Reshaping a two-helix minibinder against a Labilibaculum cupin

A phenylalanine stands out at this site on a cupin from Labilibaculum, offering a binder both an aromatic ring to lean on and a backbone to hydrogen bond with. It begins a stretch of strand rich in nonpolar side chains, flanked by more polar loops. The binder has 67 residues, arranged as two helices joined by a loop.

The target, possibly one domain of a larger protein: MGDLKLMQEYAHKGEGFSPLYISGEWQVAQINYAPNQAIGSITSIDIHFKTDELFVLLKGTAILIAAIRNDGKVLSFETTLMKQGVVYNIPKMVWHNIALEPTAEVLIFEDKNSHLGEYEIVDLSLEEQKSLTQQLKKTIFDNTQIGATK

The starting binder: SLEEEKARLRKRKREIMKKQYQLMEGVNKGGDPRAMTPEEQAEMKQLQKEQNQVGRELAKVIKALNQ

Predicted complex (target, then binder):
């Protein structure tokens, strides 16, 4: 051991996705707001076959998305407005994505190999995209005490 | 075609993400993690910009295909 460093620090300040830490068993990444993750910009969902994926909101507003899909068609979306500091799990084999508002920052924890070829991404139809966007906006609206105030 | 463009953009996005992960694997190497160098920080920032651009282009292509 040359230099004894007892603590290391990793941070992501820019927009979009960045890996932060990859160990022998698990990894941490961070996704910050970017236009392609905004409400109204979600055009796909993905599934991980071998790993759960944990999400933690650091700041701002994020909506976690899960979907039930059968025969190439989304049957329903489940959307949750994330609370800061809560750990949300998307189990393996669950279709999901995340929608972000500006300033949002979200940590992601998963298997070290989740970024390799152990997942699938599928496109949403125009109808499914419109339905998801409407549900995301409703989730925001329903979770504010003054929802429709401007 | 738009389908060929979608496939190309997905491949490009995966390749950019692979480079991001390879960079961090080097920084965290085998249980001997260190801080990123200024050169590595600049490379990651550029890769993030490229990934975000590809993501926006891919979203446009998918929307056009859905028409």
């Amino acid at each position: 051991m040359g230099d004894l460093k007892l603590m290391q620090e990793y941070a992501h300040k820019g927009e979009g996705f960045s890996p932060l830490y990859i160990s022998g068993e698990w990894q941490v990444a961070q996704i910050n707001y970017a236009p392609n993750q905004a409400i109204g910009s979600i055009t796909s969902i993905d599934i991980h076959f071998k790993t759960d994926e944990l999400f933690v909101l650091l700041k701002g507003t994020a909506i976690l998305i899960a979907a039930i899909r059968n025969d190439g068609k989304v049957l329903s979306f489940e959307t949750t407005l994330m609370k800061q500091g809560v750990v949300y799990n998307i189990p393996k084999m669950v279709w999901h994505n995340i929608a972000l508002e500006p300033t949002a920052e979200v940590l992601i924890f998963e298997d070290k190999n989740s970024h390799l070829g152990e997942y699938e991404i599928v496109d949403l139809s125009l109808e499914e995209q419109k339905s998801l966007t409407q549900q995301l906006k409703k989730t925001i609206f329903d979770n504010t005490q003054i929802g429709a105030t401007k | 075609s738009l389908e060929e463009e979608k496939a190309r953009l997905r491949k490009r996005k995966r390749e950019i993400m692979k480079k991001q992960y390879q960079l961090m694997e080097g920084v965290n190497k085998g249980g001997d993690p260190r801080a990123m160098t200024p050169e590595e920080q600049a490379e990651m920032k550029q890769l993030q910009k490229e990934q975000n651009q590809v993501g926006r282009e891919l979203a446009k292509v998918i929307k056009a295909l859905n028409q």

At the outset, the binder's first helix lies along target residues F17 to I22 and forms salt bridges with target D123. Its loop meets target Q8 and Y10, and its second helix runs past target E15, P35 and T43. All structures and shifts in binding described here come from calculation, with none observed in an experiment. Each round alters the incumbent, the best binder so far, and residues belong to the binder unless labelled as the target's.

1. K6→R with N66→D is predicted to diminish binding. K6 forms a salt bridge with target D123, while N66, near the end of the second helix, hydrogen bonds to the backbone of target L124 and rests on S125 and L126. Arginine keeps the charge, but aspartate lacks the amide's hydrogen-bond donor. The variant cannot be placed reliably, and neither change can be singled out.

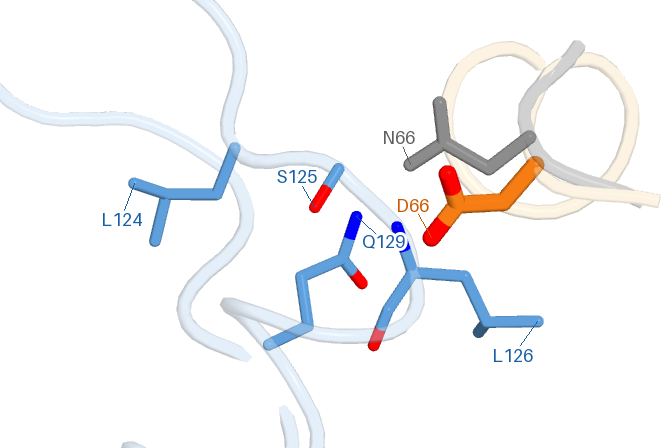
N66→D near target L124, S125 and L126, with the variant laid onto the earlier pose, the old side chain gray, the new one orange and target residues blue. Dashes in these pictures mark polar contacts in a single prediction; the description keeps to bonds found in a majority of the models.

2. With Q48→P, N52→E and A59→V in the second helix, the modelled interface deteriorates. Q48 hydrogen bonds to target S18 and N52 to target E15, whereas A59 only grazes target T43. No dependable pose emerges. Proline may disrupt the helix, and glutamate would bring like charges together at target E15.

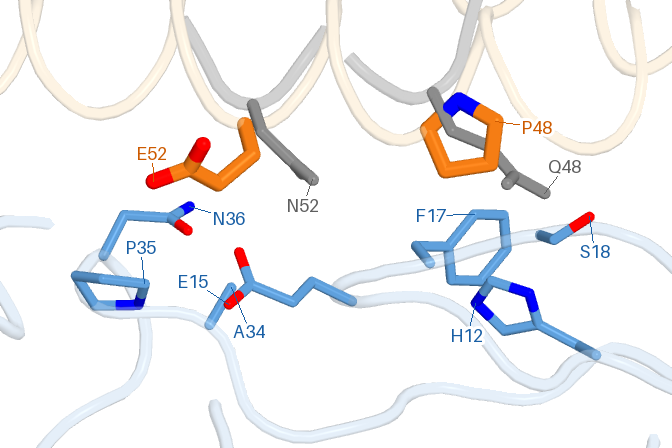
N52→E and Q48→P near target H12, E15, F17 and S18.

3. E25→L gives lower predicted affinity. E25, in the first helix, lies against target I22, which would seem a natural partner for leucine. Yet the variant's position is uncertain, and the known contact does not explain the loss.

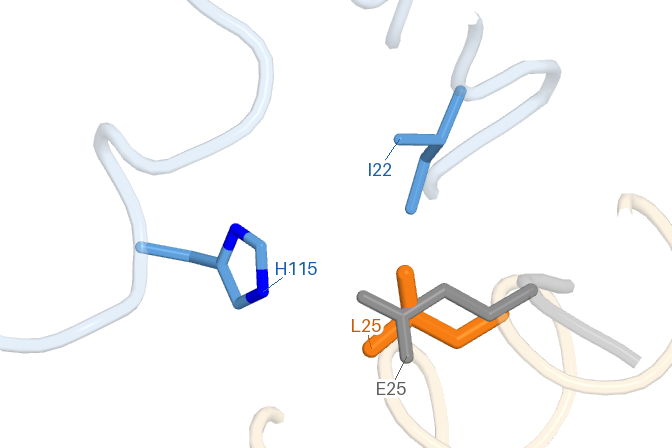
E25→L beside target I22 and H115.

4. N28→D with G55→L is expected to hurt greatly. N28, late in the first helix, touches target Y21 and hydrogen bonds to target Y10 and the backbone of target I22. G55 just brushes target N36 from the second helix. Losing the amide or crowding the space over the glycine could each account for the lack of a settled pose.

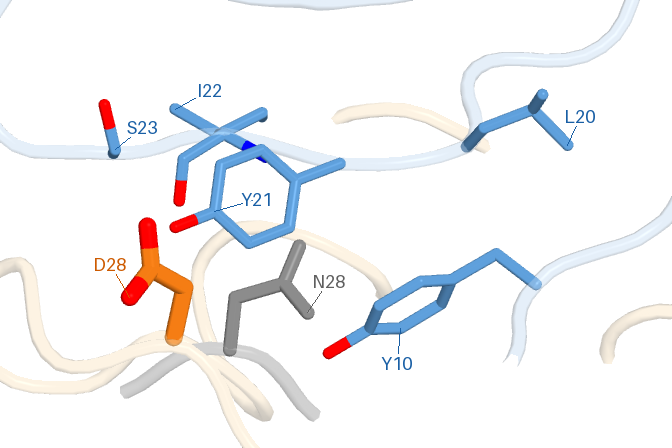
N28→D among target Y10, L20, Y21 and I22.

5. On making K29→G, the modelled interface improves. The lysine, at the end of the first helix, has no lasting contact, and the glycine only skims target I22. Next door, N28 trades its hydrogen bond to target Y10 for packing and gains a bond to the backbone of target L20. Glycine's flexibility may let the helix end settle against the strand. This design becomes the incumbent.

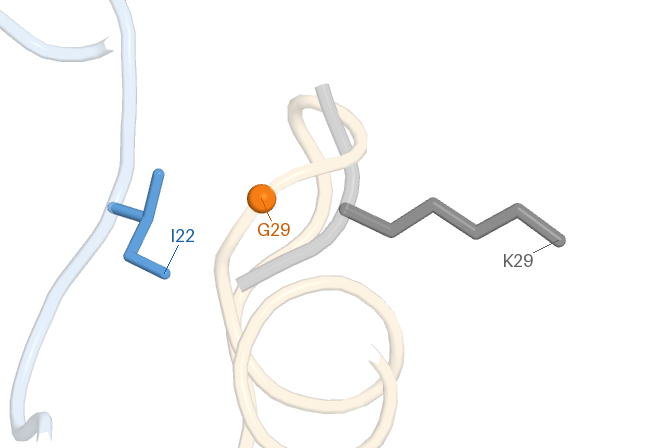
K29→G beside target I22.

6. Y21→S with N28→Q is far inferior by the score. The binder's Y21, in the first helix, nestles among target F17, P19, I22 and H115, a surface that serine is too small to cover. Glutamine keeps the amide of N28 but extends it, perhaps beyond its backbone partners. The variant has no trustworthy pose, and the changes cannot be separated.

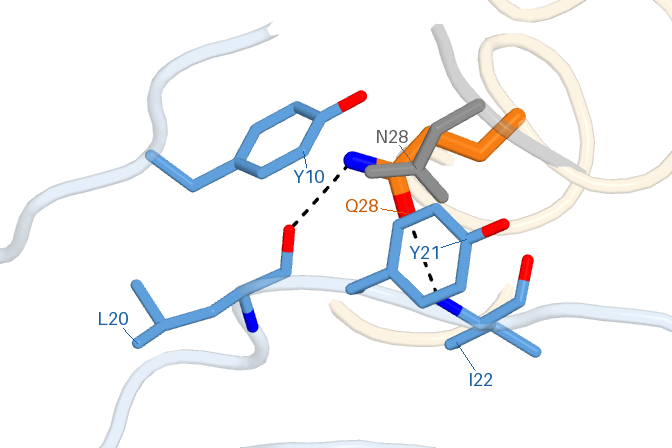
N28→Q near target Y10, L20, Y21 and I22.

7. M24→S is predicted to diminish binding sharply. From the first helix, the methionine covers target P19 and L20, and without it the binder finds no clear placement. Since the change comes alone, it suggests that this nonpolar patch needs more than a short, polar side chain.

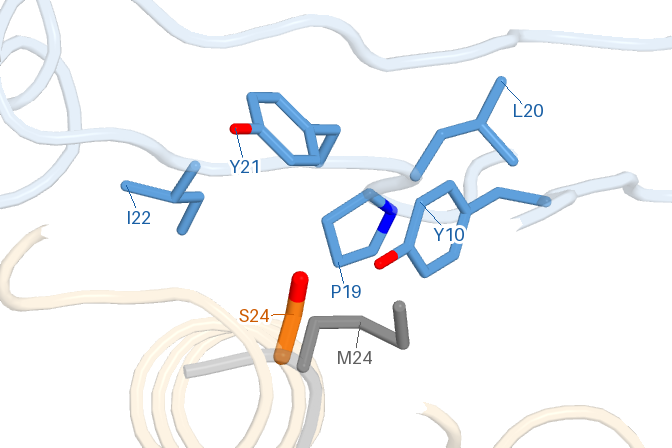
M24→S near target Y10, P19, L20 and I22.

8. After R34→F and I62→P, predicted affinity is much lower. R34, in the loop, hydrogen bonds to target Y10 through its backbone, which phenylalanine could in principle also do. I62 leans on target D123 from the second helix, where proline would interrupt the helical hydrogen bonds. That is a plausible cause, though the pose is too uncertain to check.

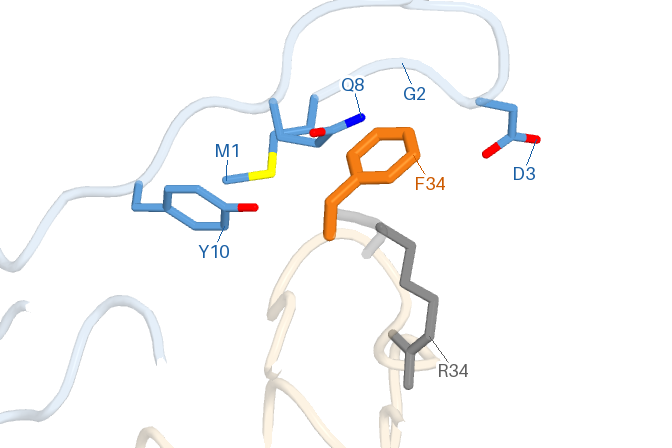
R34→F near target Q8, Y10 and the first residues of the target chain.

9. N52→H is inferior by the score. The asparagine hydrogen bonds to target E15, whereas the histidine merely rests against it. Elsewhere, R10 gains a bond to target T43 and Q51 to the backbone of target F17, while M44 leaves target P19. The compact amide seems to suit this acidic loop better than the ring does.

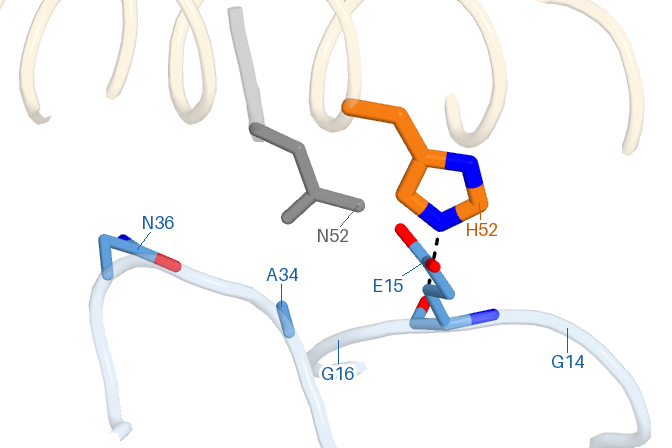
N52→H near target G14, E15, G16 and N36.

10. Under Y21→F, N28→Y and G55→P, the modelled interface deteriorates severely. Phenylalanine retains the ring that meets target F17 and P19, but tyrosine puts bulk where N28 bonds to the target backbone, and proline enters the middle of the second helix. With no credible pose, the value of the Y21 hydroxyl stays unknown.

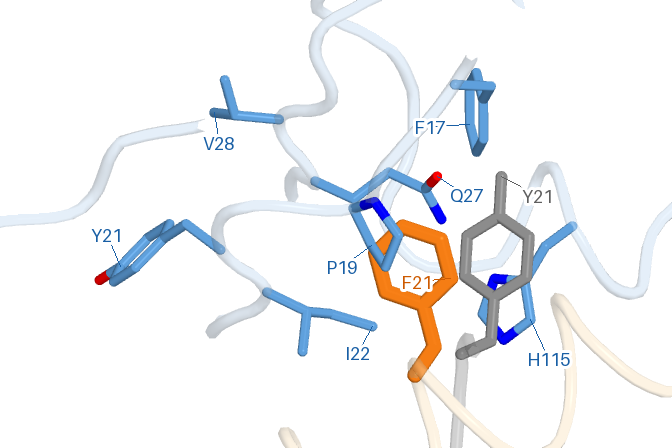
The binder's Y21→F among target F17, P19, I22 and H115.

11. N28→D, now alone, is expected to hurt badly. Asparagine hydrogen bonds to the backbone of target L20 and I22. Aspartate has nearly the same shape, but cannot donate to a carbonyl oxygen and brings a charge that is costly to bury. This probably explains why the pose becomes unreliable, and the change could suffice for the loss in round 4.

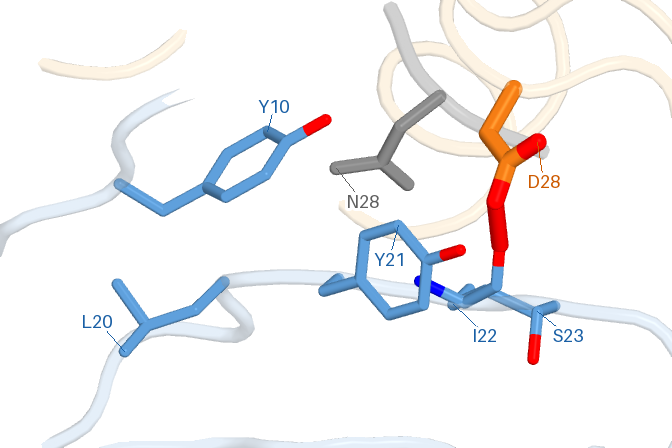
N28→D beside target Y10, L20, I22 and S23.

12. Y21→R together with N28→D yields far lower predicted affinity. Arginine substitutes a flexible, charged chain for the ring lying on target F17, P19 and I22, and no convincing complex results. Because N28→D is so damaging by itself, little can be learned about the arginine.

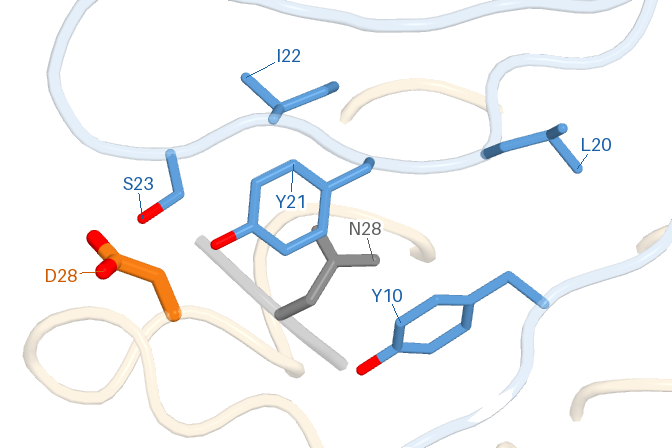
N28→D near target Y10, L20 and I22, with the variant laid onto the earlier pose.

13. Q20→S and Y21→I are predicted to diminish binding greatly. Q20, in the first helix, touches target P19 and reaches the backbone of target F17, which serine may be too short to do. Isoleucine is nonpolar but lacks the broad, flat face of tyrosine. The pose is doubtful, and either change might be responsible.

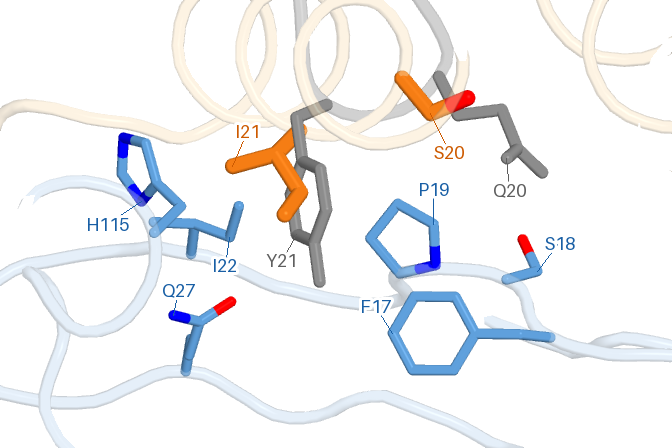
Y21→I and Q20→S near target F17, S18, P19 and I22.

14. The combination of N28→Y, Q48→W and Q51→E is markedly inferior by the score. Large rings replace the amides that bond to the target's L20 and I22 backbone and to its S18, while a charge appears where Q51 grazes target F17. The binder cannot be positioned with any assurance, possibly because these polar sites have little room.

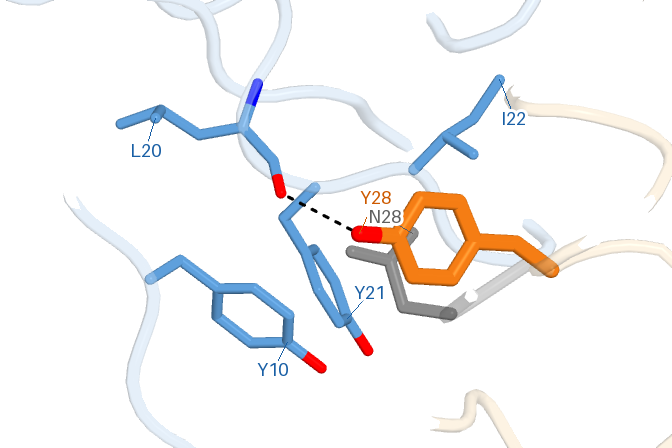
N28→Y among target Y10, L20, Y21 and I22.

15. With M17→F, E25→Q and M44→I, predicted affinity is much lower. M17 in the first helix rests on target F17, and M44 in the second on target P19. In the incumbent, E25 also hydrogen bonds to target H115. Stiffer replacements for the methionines may fit poorly, or the glutamate's charge may matter, but there is no firm pose to decide between these readings.

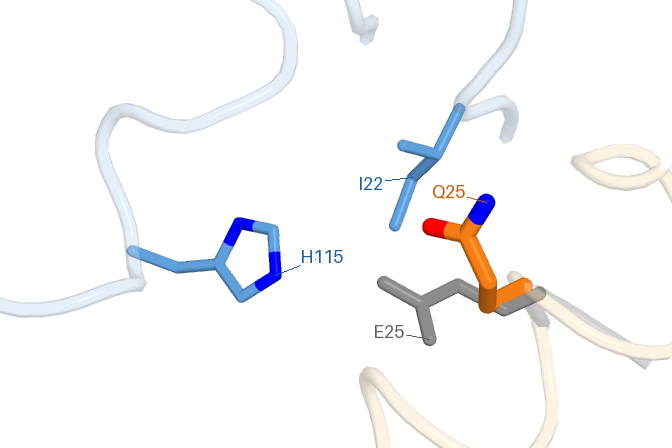
E25→Q beside target I22 and H115.

16. R10→N, E25→P and R34→K are together expected to hurt. The binder shifts, and P25 meets target Y10 and L20 and forms a backbone hydrogen bond with target I22, as does V27. However, N10 and K34 hold no steady contact, the salt bridges from positions 6 and 10 to target D123 disappear, and the binder's Y21 leaves target I22. The new contacts apparently fail to repay these losses.

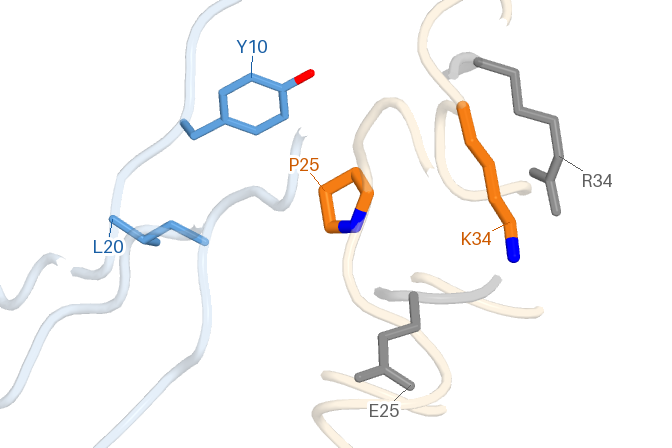
E25→P and R34→K near target Y10 and L20, with the old binder laid onto the new pose.

17. When K6→D, R10→Q and M44→F are combined, the modelled interface deteriorates drastically. The first two remove the positive charges paired with target D123, one becoming negative, and the third sets a rigid ring where methionine meets target P19. Lost electrostatic attraction is a reasonable inference, although no pose is secure enough to confirm it.

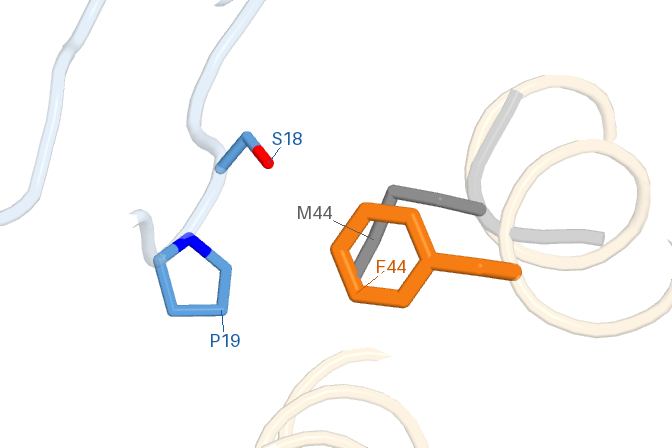
M44→F beside target S18 and P19.

18. N28→T, D32→E and A35→Q are predicted to boost binding. Threonine, small and still a donor, keeps the packing on target Y10 and Y21 and the bond to the I22 backbone. It gives up the bond to target L20, but its own backbone reaches target S23. In the loop, E32 stays out of contact, while Q35 lies on target Q8, which alanine hardly reached, and bonds to the backbone of target E9. Q48 and Q51 gain bonds to the target backbone, although K6 loses its salt bridge, Q20 its hydrogen bond and M44 its packing. The credit cannot be divided, and all three changes pass into the incumbent.

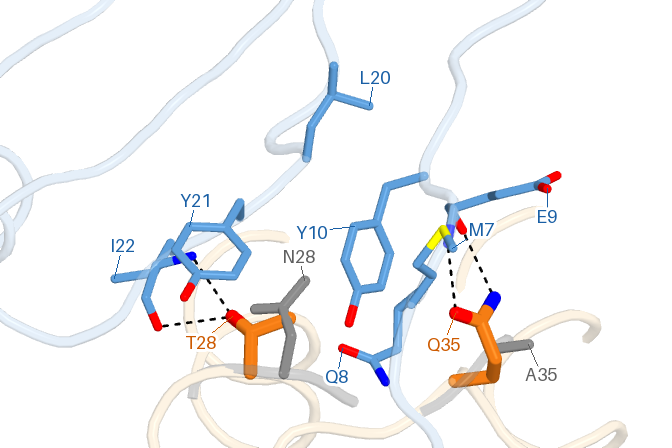
N28→T and A35→Q near target Q8, E9, Y10, Y21 and I22.

19. A59→V with N66→A gives higher predicted affinity. Whereas A59 touches target P35, the larger valine sits against target N36 and S41. N66 by now only skirts target G40, L126 and Q129, and the helix-favoring alanine settles on L126. K6 regains its salt bridge, and Q48 returns to target S18 from target H12 and the nearby backbone. Both changes are kept, their gain perhaps reflecting closer nonpolar packing. The loss in round 2 may thus have come from valine's companions.

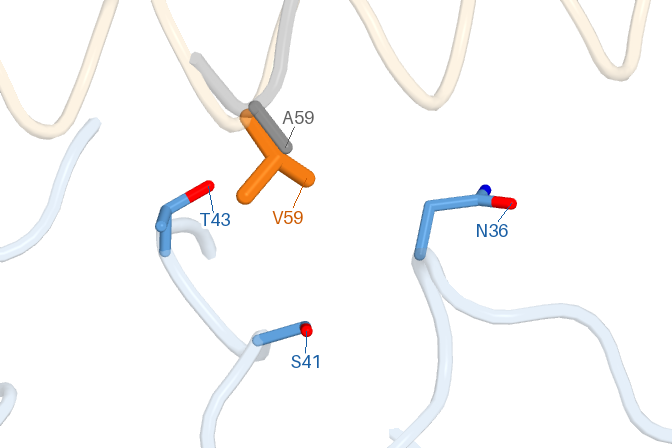
A59→V near target N36, S41 and T43, with the old binder laid onto the new pose.

The best design overall comes from round 19 and carries N28→T, K29→G, D32→E, A35→Q, A59→V and N66→A. It is far superior to the start by the score, and its interface is predicted with confidence.

The final binder: SLEEEKARLRKRKREIMKKQYQLMEGVTGGGEPRQMTPEEQAEMKQLQKEQNQVGRELVKVIKALAQ

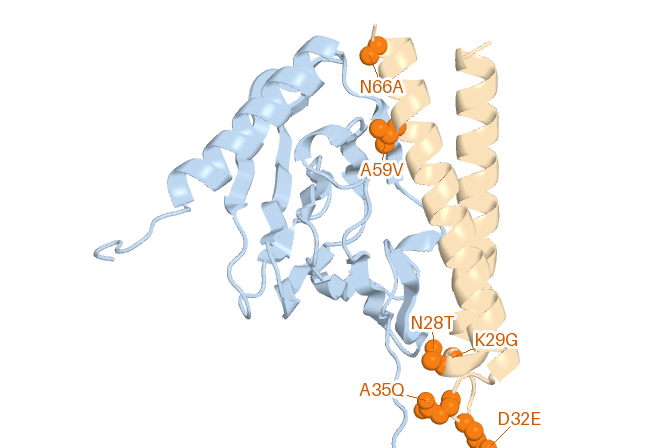
The final complex, with the target pale blue, the binder pale orange and side chains that differ from the start as orange spheres.

The predictions favor a binder that covers the target's F17 to I22 strand with sizeable, largely nonpolar side chains, here M17, Y21 and M24. The evidence is clearest for M24, since Y21 is never changed alone. At position 28 they favor a small, neutral donor for the target backbone, threonine or asparagine, followed by G29, whose own backbone bonds to target I22 in the final model.

Around this core, the favored design keeps K6 and R10 opposite target D123 and E25 against target I22. Amides at positions 35, 48, 51 and 52 bond to target E9, S18, F17 and E15 respectively, and compact nonpolar residues at 59 and 66 meet target N36, S41 and L126. The predictions argue most directly against aspartate at 28, serine at 24, leucine at 25 and histidine at 52. Less certainly, because such changes come only in combination, they discourage proline within the helices, large rings at 28 and 48, and removal of the positive charges facing target D123.